# Designing a minibinder against an S-protein homolog from Maleae

The target was an S-protein homolog from Maleae.

Target sequence: MKGTILRQFSYSLLLLVFSICPSTSDIFPGKKHFVRVVNDLEAKRLDVHCYSADDVIDRTLSTKGEQLEFEFRSVVNTYWNCSMNSVVGHVEIEAYISEDPLIDECGGVHCIWNAREDGIYLYRIKHSDYVKKYDWIPKPLRVRSIKRNVRP

Starting minibinder sequence: NSSSLSAEERLARAYAEFISGNHELHDLLRALKRKAASGEGVSAEEIEEFRSKAEELREKGKELKREWPGVPQYGEFARKYDRYLKEIDQ

Predicted starting complex, target first:
Amino acid sequence: MKGTILRQFSYSLLLLVFSICPSTSDIFPGKKHFVRVVNDLEAKRLDVHCYSADDVIDRTLSTKGEQLEFEFRSVVNTYWNCSMNSVVGHVEIEAYISEDPLIDECGGVHCIWNAREDGIYLYRIKHSDYVKKYDWIPKPLRVRSIKRNVRP
Amino acid sequence: NSSSLSAEERLARAYAEFISGNHELHDLLRALKRKAASGEGVSAEEIEEFRSKAEELREKGKELKREWPGVPQYGEFARKYDRYLKEIDQ
């Protein structure tokens, strides 16, 4: 397929260029960035599903204070979404968006998100404070068997 | 749709379905990208199926934002799906 052949050929060309050039870090200007998700719920489990264009990370944060942190290099169009699920509700957030005002609001190379009882908060590093960015969405009620409802 | 369901329950169901659909579409994108990288090739039918599903979810996200403006991320979802479509149209 055309895309597959081009990708293989491009990797080969890149390797040849790296054999001539001193370091790939000099050619690749992106910095390491981090997303952190913290379970700040009182005695409640938080299920976290984060994804980018190519990657998926799943984690269960069983107790308050547990956290998931992962690193990546940010390039044009880098993003990470994180879906959060708990007994208080569910919501998917945009945890990182390359070249977005969110990055300035994070205030550093870490974008730090705390799941609280009333929503999802961003820790603003330069302000040393939290701002609520998302509300929980209630989860659908399960459809129960209604066989008991047909009793006289 | 049941007329006996509250507006809140209808939105909760619509949101949950939208998020689940997003994850399914993302899984499909990753599978197609792996298939392309392996040299197997991706058929025109597979690409069209992905495009159709991505467009459906993009429109559903716009509808959710219209009905519930306080529910997060609808504009961002629309742009993400446009990017997915471009990656597949190579």
């Amino acid at each position: 397929m055309k895309g597959t052949i081009l990708r293989q050929f491009s990797y080969s060309l890149l390797l040849l260029v790296f054999s001539i050039c001193p370091s790939t870090s000099d050619i690749f200007p992106g910095k390491k960035h981090f997303v952190r998700v913290v379970n700040d719920l009182e005695a409640k489990r938080l299920d976290v599903h984060c994804y980018s264009a190519d990657d998926v990370i799943d984690r269960t944060l069983s107790t308050k204070g547990e956290q998931l942190e992962f690193e990546f290099r940010s390039v044009v169009n880098t993003y990470w979404n994180c879906s959060m699920n708990s007994v208080v509700g569910h919501v998917e957030i945009e945890a990182y968006i390359s070249e977005d005002p969110l990055i300035d609001e994070c205030g550093g190379v870490h974008c730090i998100w705390n799941a609280r009882e009333d929503g999802i908060y961003l820790y603003r590093i330069k302000h040393s404070d939290y701002v609520k960015k998302y509300d929980w969405i209630p989860k659908p009620l399960r459809v129960r068997s209604i066989k008991r409802n047909v009793r006289p | 749709n049941s007329s006996s369901l509250s507006a809140e329950e209808r939105l909760a169901r619509a949101y949950a379905e939208f998020i689940s659909g997003n994850h399914e579409l993302h899984d499909l994108l990753r599978a197609l990208k792996r298939k392309a990288a392996s040299g197997e090739g991706v058929s025109a039918e597979e690409i069209e199926e992905f495009r159709s599903k991505a467009e459906e979810l993009r429109e559903k996200g716009k509808e959710l934002k219209r009905e519930w403006p306080g529910v997060p991320q609808y504009g961002e979802f629309a742009r993400k799906y446009d990017r997915y479509l471009k990656e597949i149209d190579q």

All structures and effects on binding described here were computed, and none has been tested by experiment.

## Helices 2 and 3 and the target's strands

The first candidate carried E56A, in helix 2 of the binder, where the glutamate had no steady contact with the target. E56A was predicted to make binding stronger, and the candidate became the parent sequence.

The alanine made no steady contact either, but the interface changed elsewhere. Binder L29 and Y84 came to rest against target A53, and binder R30 against target D55. Three contacts were lost: binder A12 with target P140, Q73 with Y134, and F77 with E92. Alanine favors helices, and removing a negative charge may have suited a partner with several acidic residues at the site. Any such benefit was indirect, and the contacts did not establish its cause.

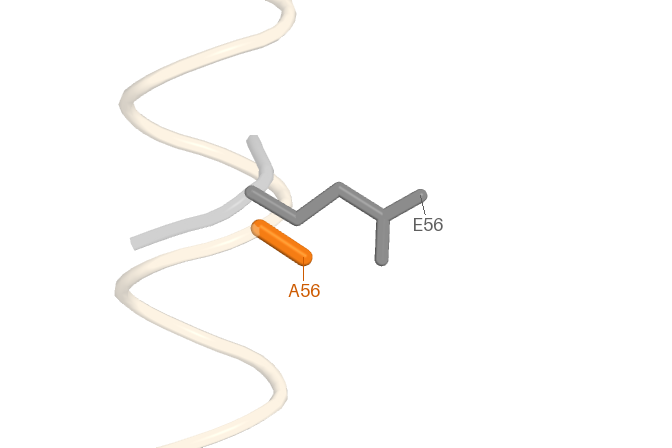
The E56A site, with no target residue near enough to be drawn; in the close-ups, the old side chain is gray, the new one orange and target residues blue. Throughout, dashed lines are the polar contacts of just the one model drawn; some don't hold up in repeat predictions, and the text doesn't count them.

The next edit was K80R, in helix 3, where the parent's lysine lay against target Y79. With K80R, predicted binding went up, and this candidate became the parent sequence.

The binder shifted its pose, and R80 formed salt bridges with target E92 and E94 and a hydrogen bond with target Y51. Arginine spreads its charge over a flat group with several hydrogen-bond donors, which probably let it engage neighboring acceptors more fully than lysine could. Binder A12 also gained contacts with target P138 and P140, and binder Q73 returned to target Y134, although a few contacts in the middle of helix 1 were lost.

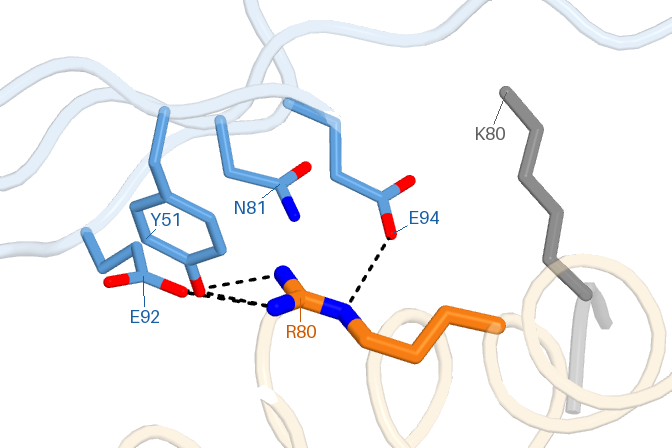
K80R with target Y51, N81, E92 and E94, the old binder laid onto the new pose.

## Helix 1 at the proline loop

R13D reversed a charge in helix 1, at a position where the arginine rested on target P140. The edit moved predicted binding essentially nowhere, and the parent sequence was kept.

D13 only grazed the proline, and binder E9 lost its hydrogen bond to the backbone of target L141. That both changes were tolerated suggested that neither the charge at position 13 nor its contact with P140 contributed much.

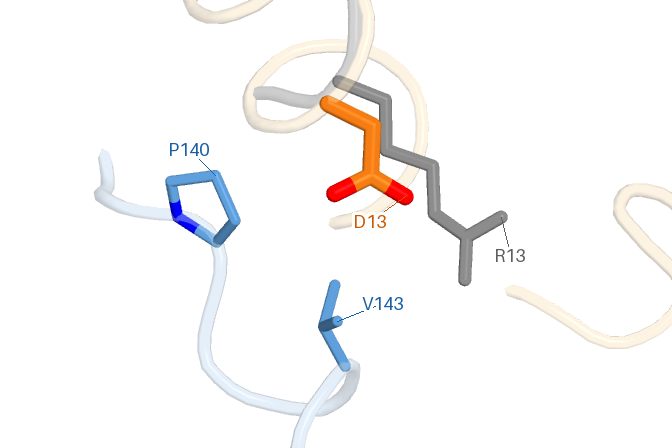
R13D beside target P140 and V143.

## Helix 3 beside target Y134

Q73Y placed an aromatic ring in helix 3, where the glutamine lay against target Y134. In the Q73Y variant, the binder's modeled hold on the target was weaker, so the edit was dropped.

Y73 found no steady partner. The pose shifted, and binder E8 and A12 both lost contact with target P138, while binder H26 and R30 gained hydrogen bonds to the backbone of target A53 and D54. Pairing two tyrosines can be favorable, but here the rigid ring apparently could not occupy the space that the glutamine had used.

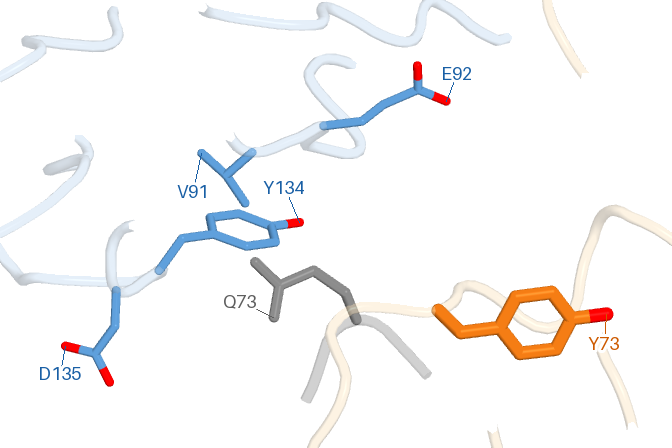
Q73Y with target V91, E92, Y134 and D135.

Q73R replaced the same glutamine, and its contact with target Y134, with a longer, positively charged side chain. Relative to the parent sequence, predicted affinity following Q73R decreased sharply, and the parent was retained.

R73 merely brushed target E94 and Y134 and formed no salt bridge. Binder A12 again left target P138, and binder H26 lost its hydrogen bond and packing with target Y79. A nearby acid was evidently not enough to make arginine useful. The side chain probably also needed a geometry that let it pair with that acid without disturbing its neighbors.

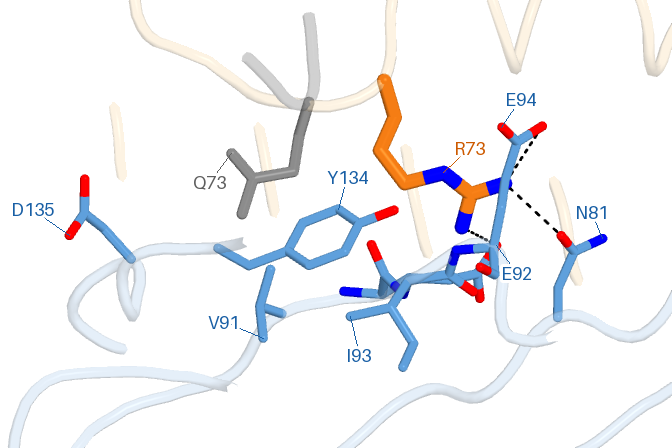
Q73R with target N81, V91, E92, I93, E94, Y134 and D135.

## Helix 1 along the target's loops

K33A shortened a helix 1 lysine that packed against target A53 and formed a salt bridge with target D54. K33A made predicted binding far weaker and was not carried forward.

A33 had no steady contact with the target. A methyl group can neither reach as far as lysine nor balance the charge of an aspartate. The size of the loss suggested that K33 anchored this end of the helix to the acidic loop.

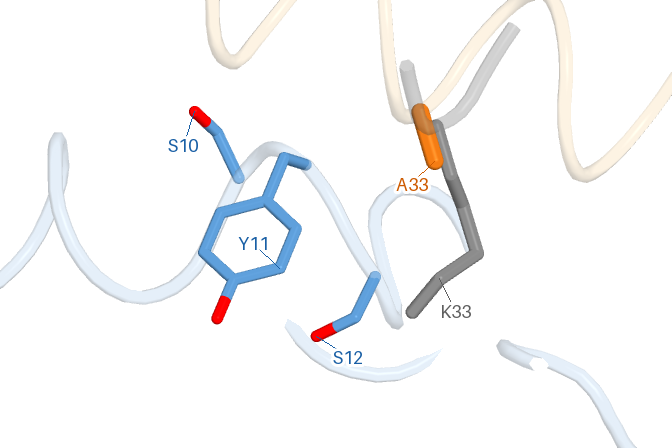
K33A with target S10, Y11 and S12, the old binder laid onto the new pose.

A16S added a hydroxyl group to a binder alanine that sat against target P140. With A16S, predicted binding stayed about where it was, and the parent sequence remained in place.

S16 kept the contact with the proline. Elsewhere, binder R30 and Q73 gained hydrogen bonds to the backbone of target D54 and E92, respectively, without any clear benefit. Serine is close to alanine in size, which probably explained why it fitted.

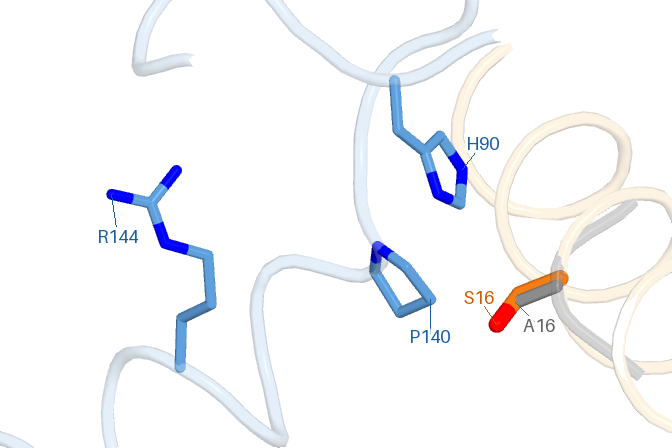
A16S with target H90, P140 and R144.

R13K returned to the binder arginine that rested on target P140, this time preserving the positive charge. In essence, the edit pushed predicted binding neither up nor down, and it was not adopted.

K13 made only a glancing contact with P140, and binder Q73 gained a hydrogen bond to the backbone of target E92. Since arginine, lysine and aspartate all performed similarly, position 13 appeared to be a permissive site at the rim of the interface.

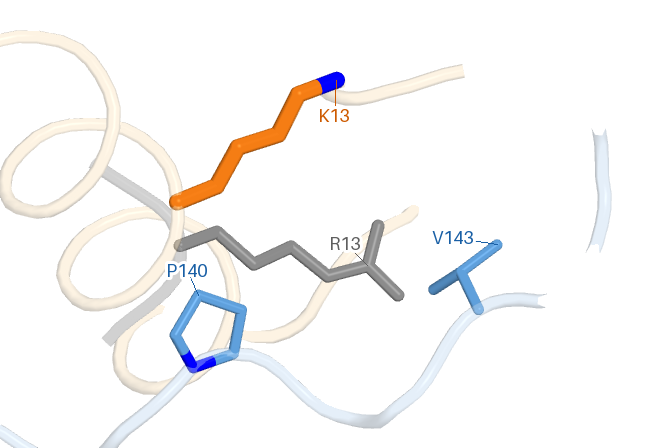
R13K beside target P140 and V143.

E9V changed a helix 1 glutamate that lay against target P140 and L141 and hydrogen-bonded to the backbone of L141. In the E9V variant, the predicted hold on the target was weaker, and the parent sequence was kept.

V9 scarcely reached L141, and binder R83 lost its contact with target I97. Although the two loop residues were nonpolar, the short, branched valine seemed unable to cover them as the longer glutamate had. The hydrogen bond alone was an unlikely explanation, because R13D had lost it at no evident cost.

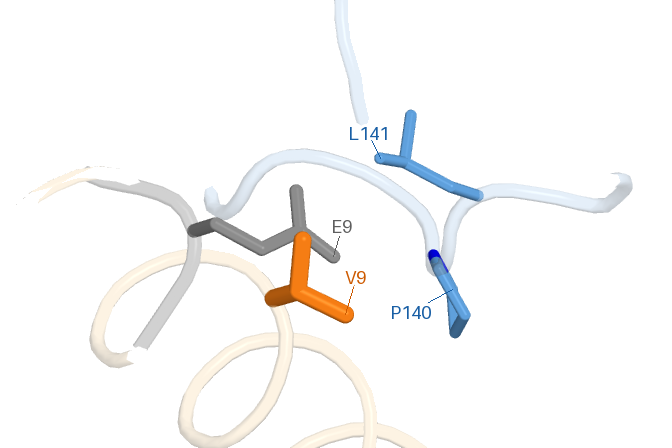
E9V beside target P140 and L141.

## Nonpolar residues in and before helix 3

F77L replaced a helix 3 phenylalanine that only lightly touched target E92. Compared with the parent sequence, computed affinity following F77L decreased, and the edit was set aside.

L77 touched E92 just as lightly, and the one contact lost was between binder R83 and target I97. The local contacts therefore explained little. The phenylalanine may have helped to position helix 3 through packing within the binder.

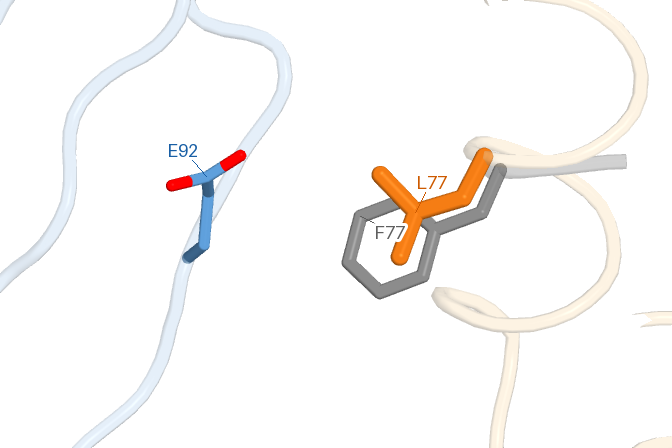
F77L beside target E92.

V71A trimmed a valine that packed against target I137 from the binder loop preceding helix 3. V71A was predicted to make binding much weaker, so the parent sequence stood.

A71 made no steady target contact. Binder A12 also lost target P138, and binder H26 lost target Y79, while a new hydrogen bond between binder R80 and target N81 did not compensate. Valine against isoleucine buries nonpolar surface on both sides, and removing two methyl groups probably opened a gap at an important hydrophobic contact.

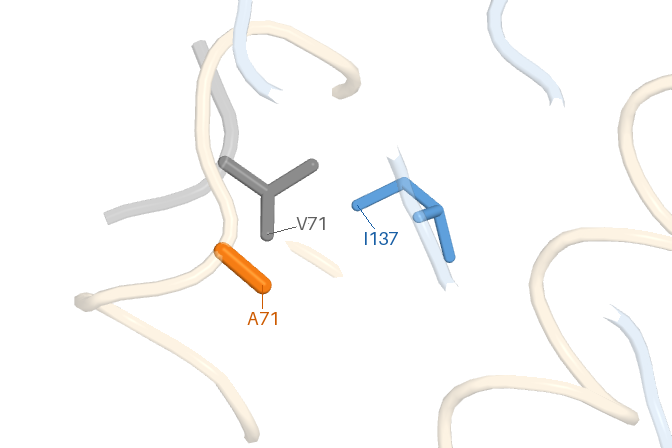
V71A beside target I137.

## Helix 1 at the acidic loop

K33D put a negative charge in place of the binder lysine that touched target A53 and paired with target D54. With K33D, predicted binding went down steeply, and the edit was discarded.

The modeling did not settle on a reliable binding arrangement, so no new contacts could be assigned. Aspartate would be expected to repel target D54 and D55. Alanine had also fared very poorly here, however, so the loss of the long, positive side chain was the simplest explanation for both results.

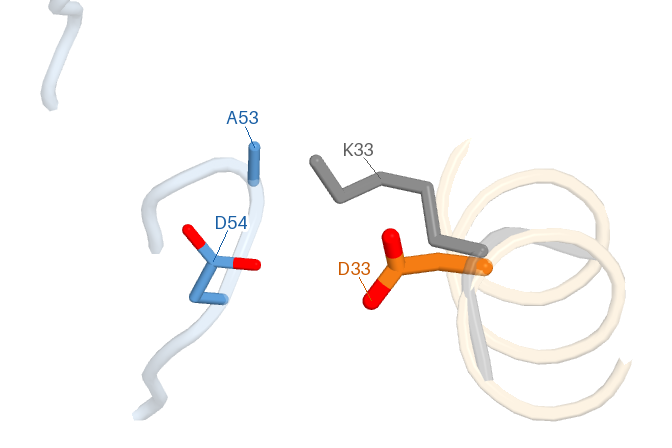
K33D with target A53 and D54, the variant laid onto the earlier design's pose.

## The helical bundle and target E92 and E94

Q73L tested a nonpolar side chain in place of the binder glutamine that lay against target Y134. The edit pushed predicted binding downward, and glutamine was retained.

L73 packed against target E92, I93 and E94 instead of Y134. Meanwhile, binder E8 and A12 lost target P138, and A12 also lost P140. All three replacements at position 73 had thus weakened or removed its contact with Y134 and separated binder A12 from P138. Glutamine probably suited the site because it was slender, neutral and polar, allowing both helices to sit against the target at once.

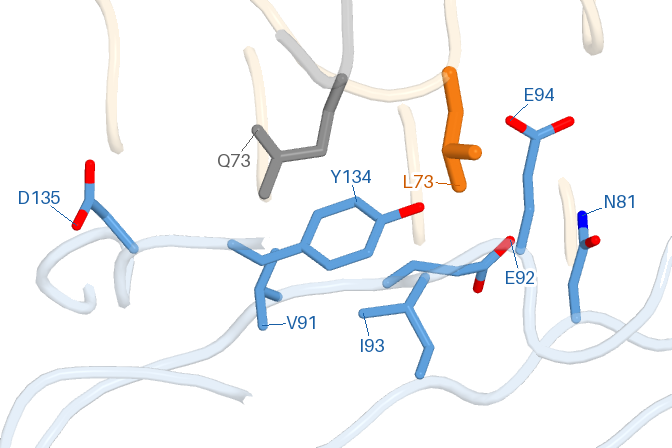
Q73L with target N81, V91, E92, I93, E94, Y134 and D135.

E76Q neutralized a helix 3 glutamate that packed against target E94 and Y134 and hydrogen-bonded to Y134, with its negative charge close to that of E94. In the E76Q variant, the binder's predicted hold on the target was stronger, and this candidate became the parent sequence.

Q76 kept the packing against E94 and the hydrogen bond to Y134. The pose shifted, and binder N22 gained hydrogen bonds to target Y51 and E92, while binder H26 lost its contacts with target Y79 and binder R80 its hydrogen bond to Y51. Glutamine has nearly the shape of glutamate, so the likely benefit was relief of charge repulsion with the useful contacts preserved.

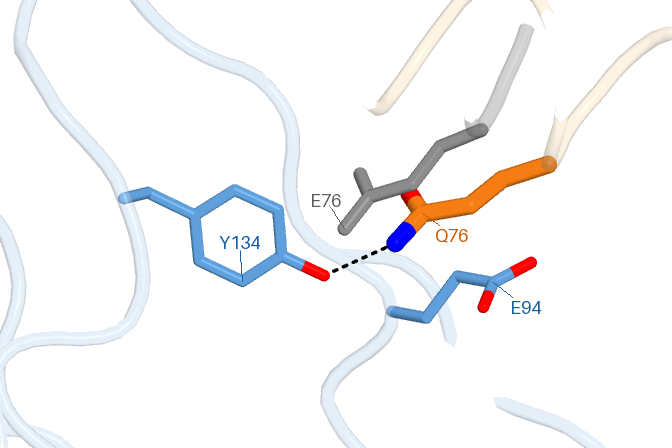
E76Q beside target E94 and Y134.

F50Y added a hydroxyl group to a helix 2 phenylalanine that had no steady target contact. Against the new parent sequence, predicted affinity following F50Y decreased, and the edit was not kept.

Y50 made no steady contact either, yet the pose shifted. Hydrogen bonds were lost between binder N22 and target Y51 and between binder Q73 and the backbone of target E92, while binder H23 and H26 gained others to target S83 and Y79. The hydroxyl may have disturbed packing among the binder's helices, although the contacts did not reveal a cause.

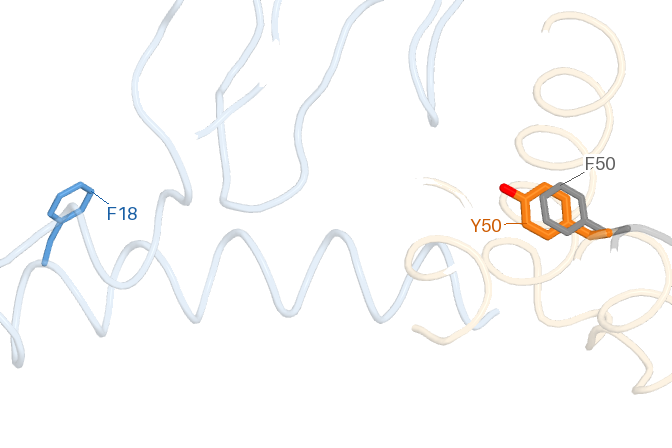
F50Y with target F18.

F77W enlarged the binder phenylalanine that, in this parent sequence, packed against target E92. F77W made predicted binding weaker, and the parent was retained.

W77 lay against target E94 instead, and the pose shifted. Binder R80 lost its packing on target Y79 and its hydrogen bond to target N81, and binder Y84 lost its hydrogen bond to Y79. With both the smaller leucine and the larger tryptophan faring worse, phenylalanine appeared to have the size and shape that best seated helix 3.

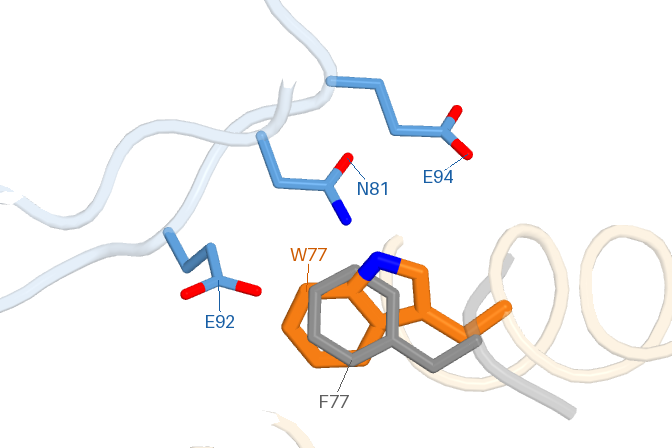
F77W with target N81, E92 and E94.

## What the target wanted from a binder

The best design combined E56A, K80R and E76Q. It was predicted to bind far better than the starting design, and its interface was modeled with confidence.

Final sequence: NSSSLSAEERLARAYAEFISGNHELHDLLRALKRKAASGEGVSAEEIEEFRSKAEALREKGKELKREWPGVPQYGQFARRYDRYLKEIDQ

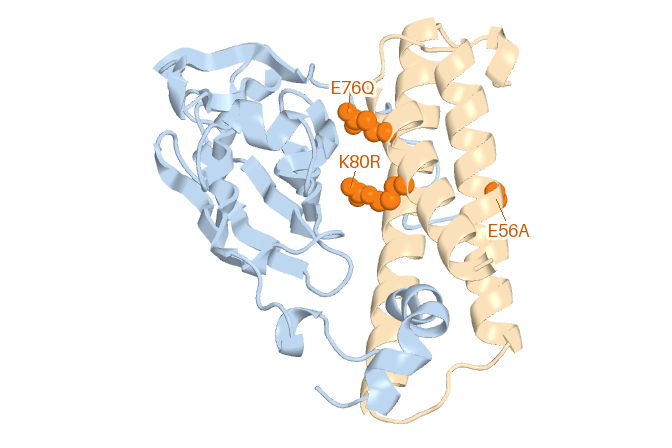
The whole final complex, with the target in pale blue, the binder in pale orange and the side chains that differ from the start as orange spheres.

The predictions favored positive side chains where they could reach the target's acids: lysine at binder position 33 for target D54, and arginine at 80 for target E94 and its neighbors. They favored neutral glutamines at binder positions 73 and 76, beside target E92, E94 and Y134. Along the target's proline loop, they favored valine at binder position 71 against I137 and the reach of glutamate at 9 across P140 and L141. Phenylalanine was preferred at binder positions 50 and 77, and alanine over glutamate at 56. Position 13 tolerated either charge, and 16 accepted either small residue tried. Binder Y15, N22, H23 and R30 also made extensive contacts in the final model, but their importance was not tested.

The predictions argued most strongly against replacing binder K33 with a short or acidic residue, shrinking V71, or placing arginine at 73. They also disfavored tyrosine or leucine at 73 and a negative charge at 76, next to target E94.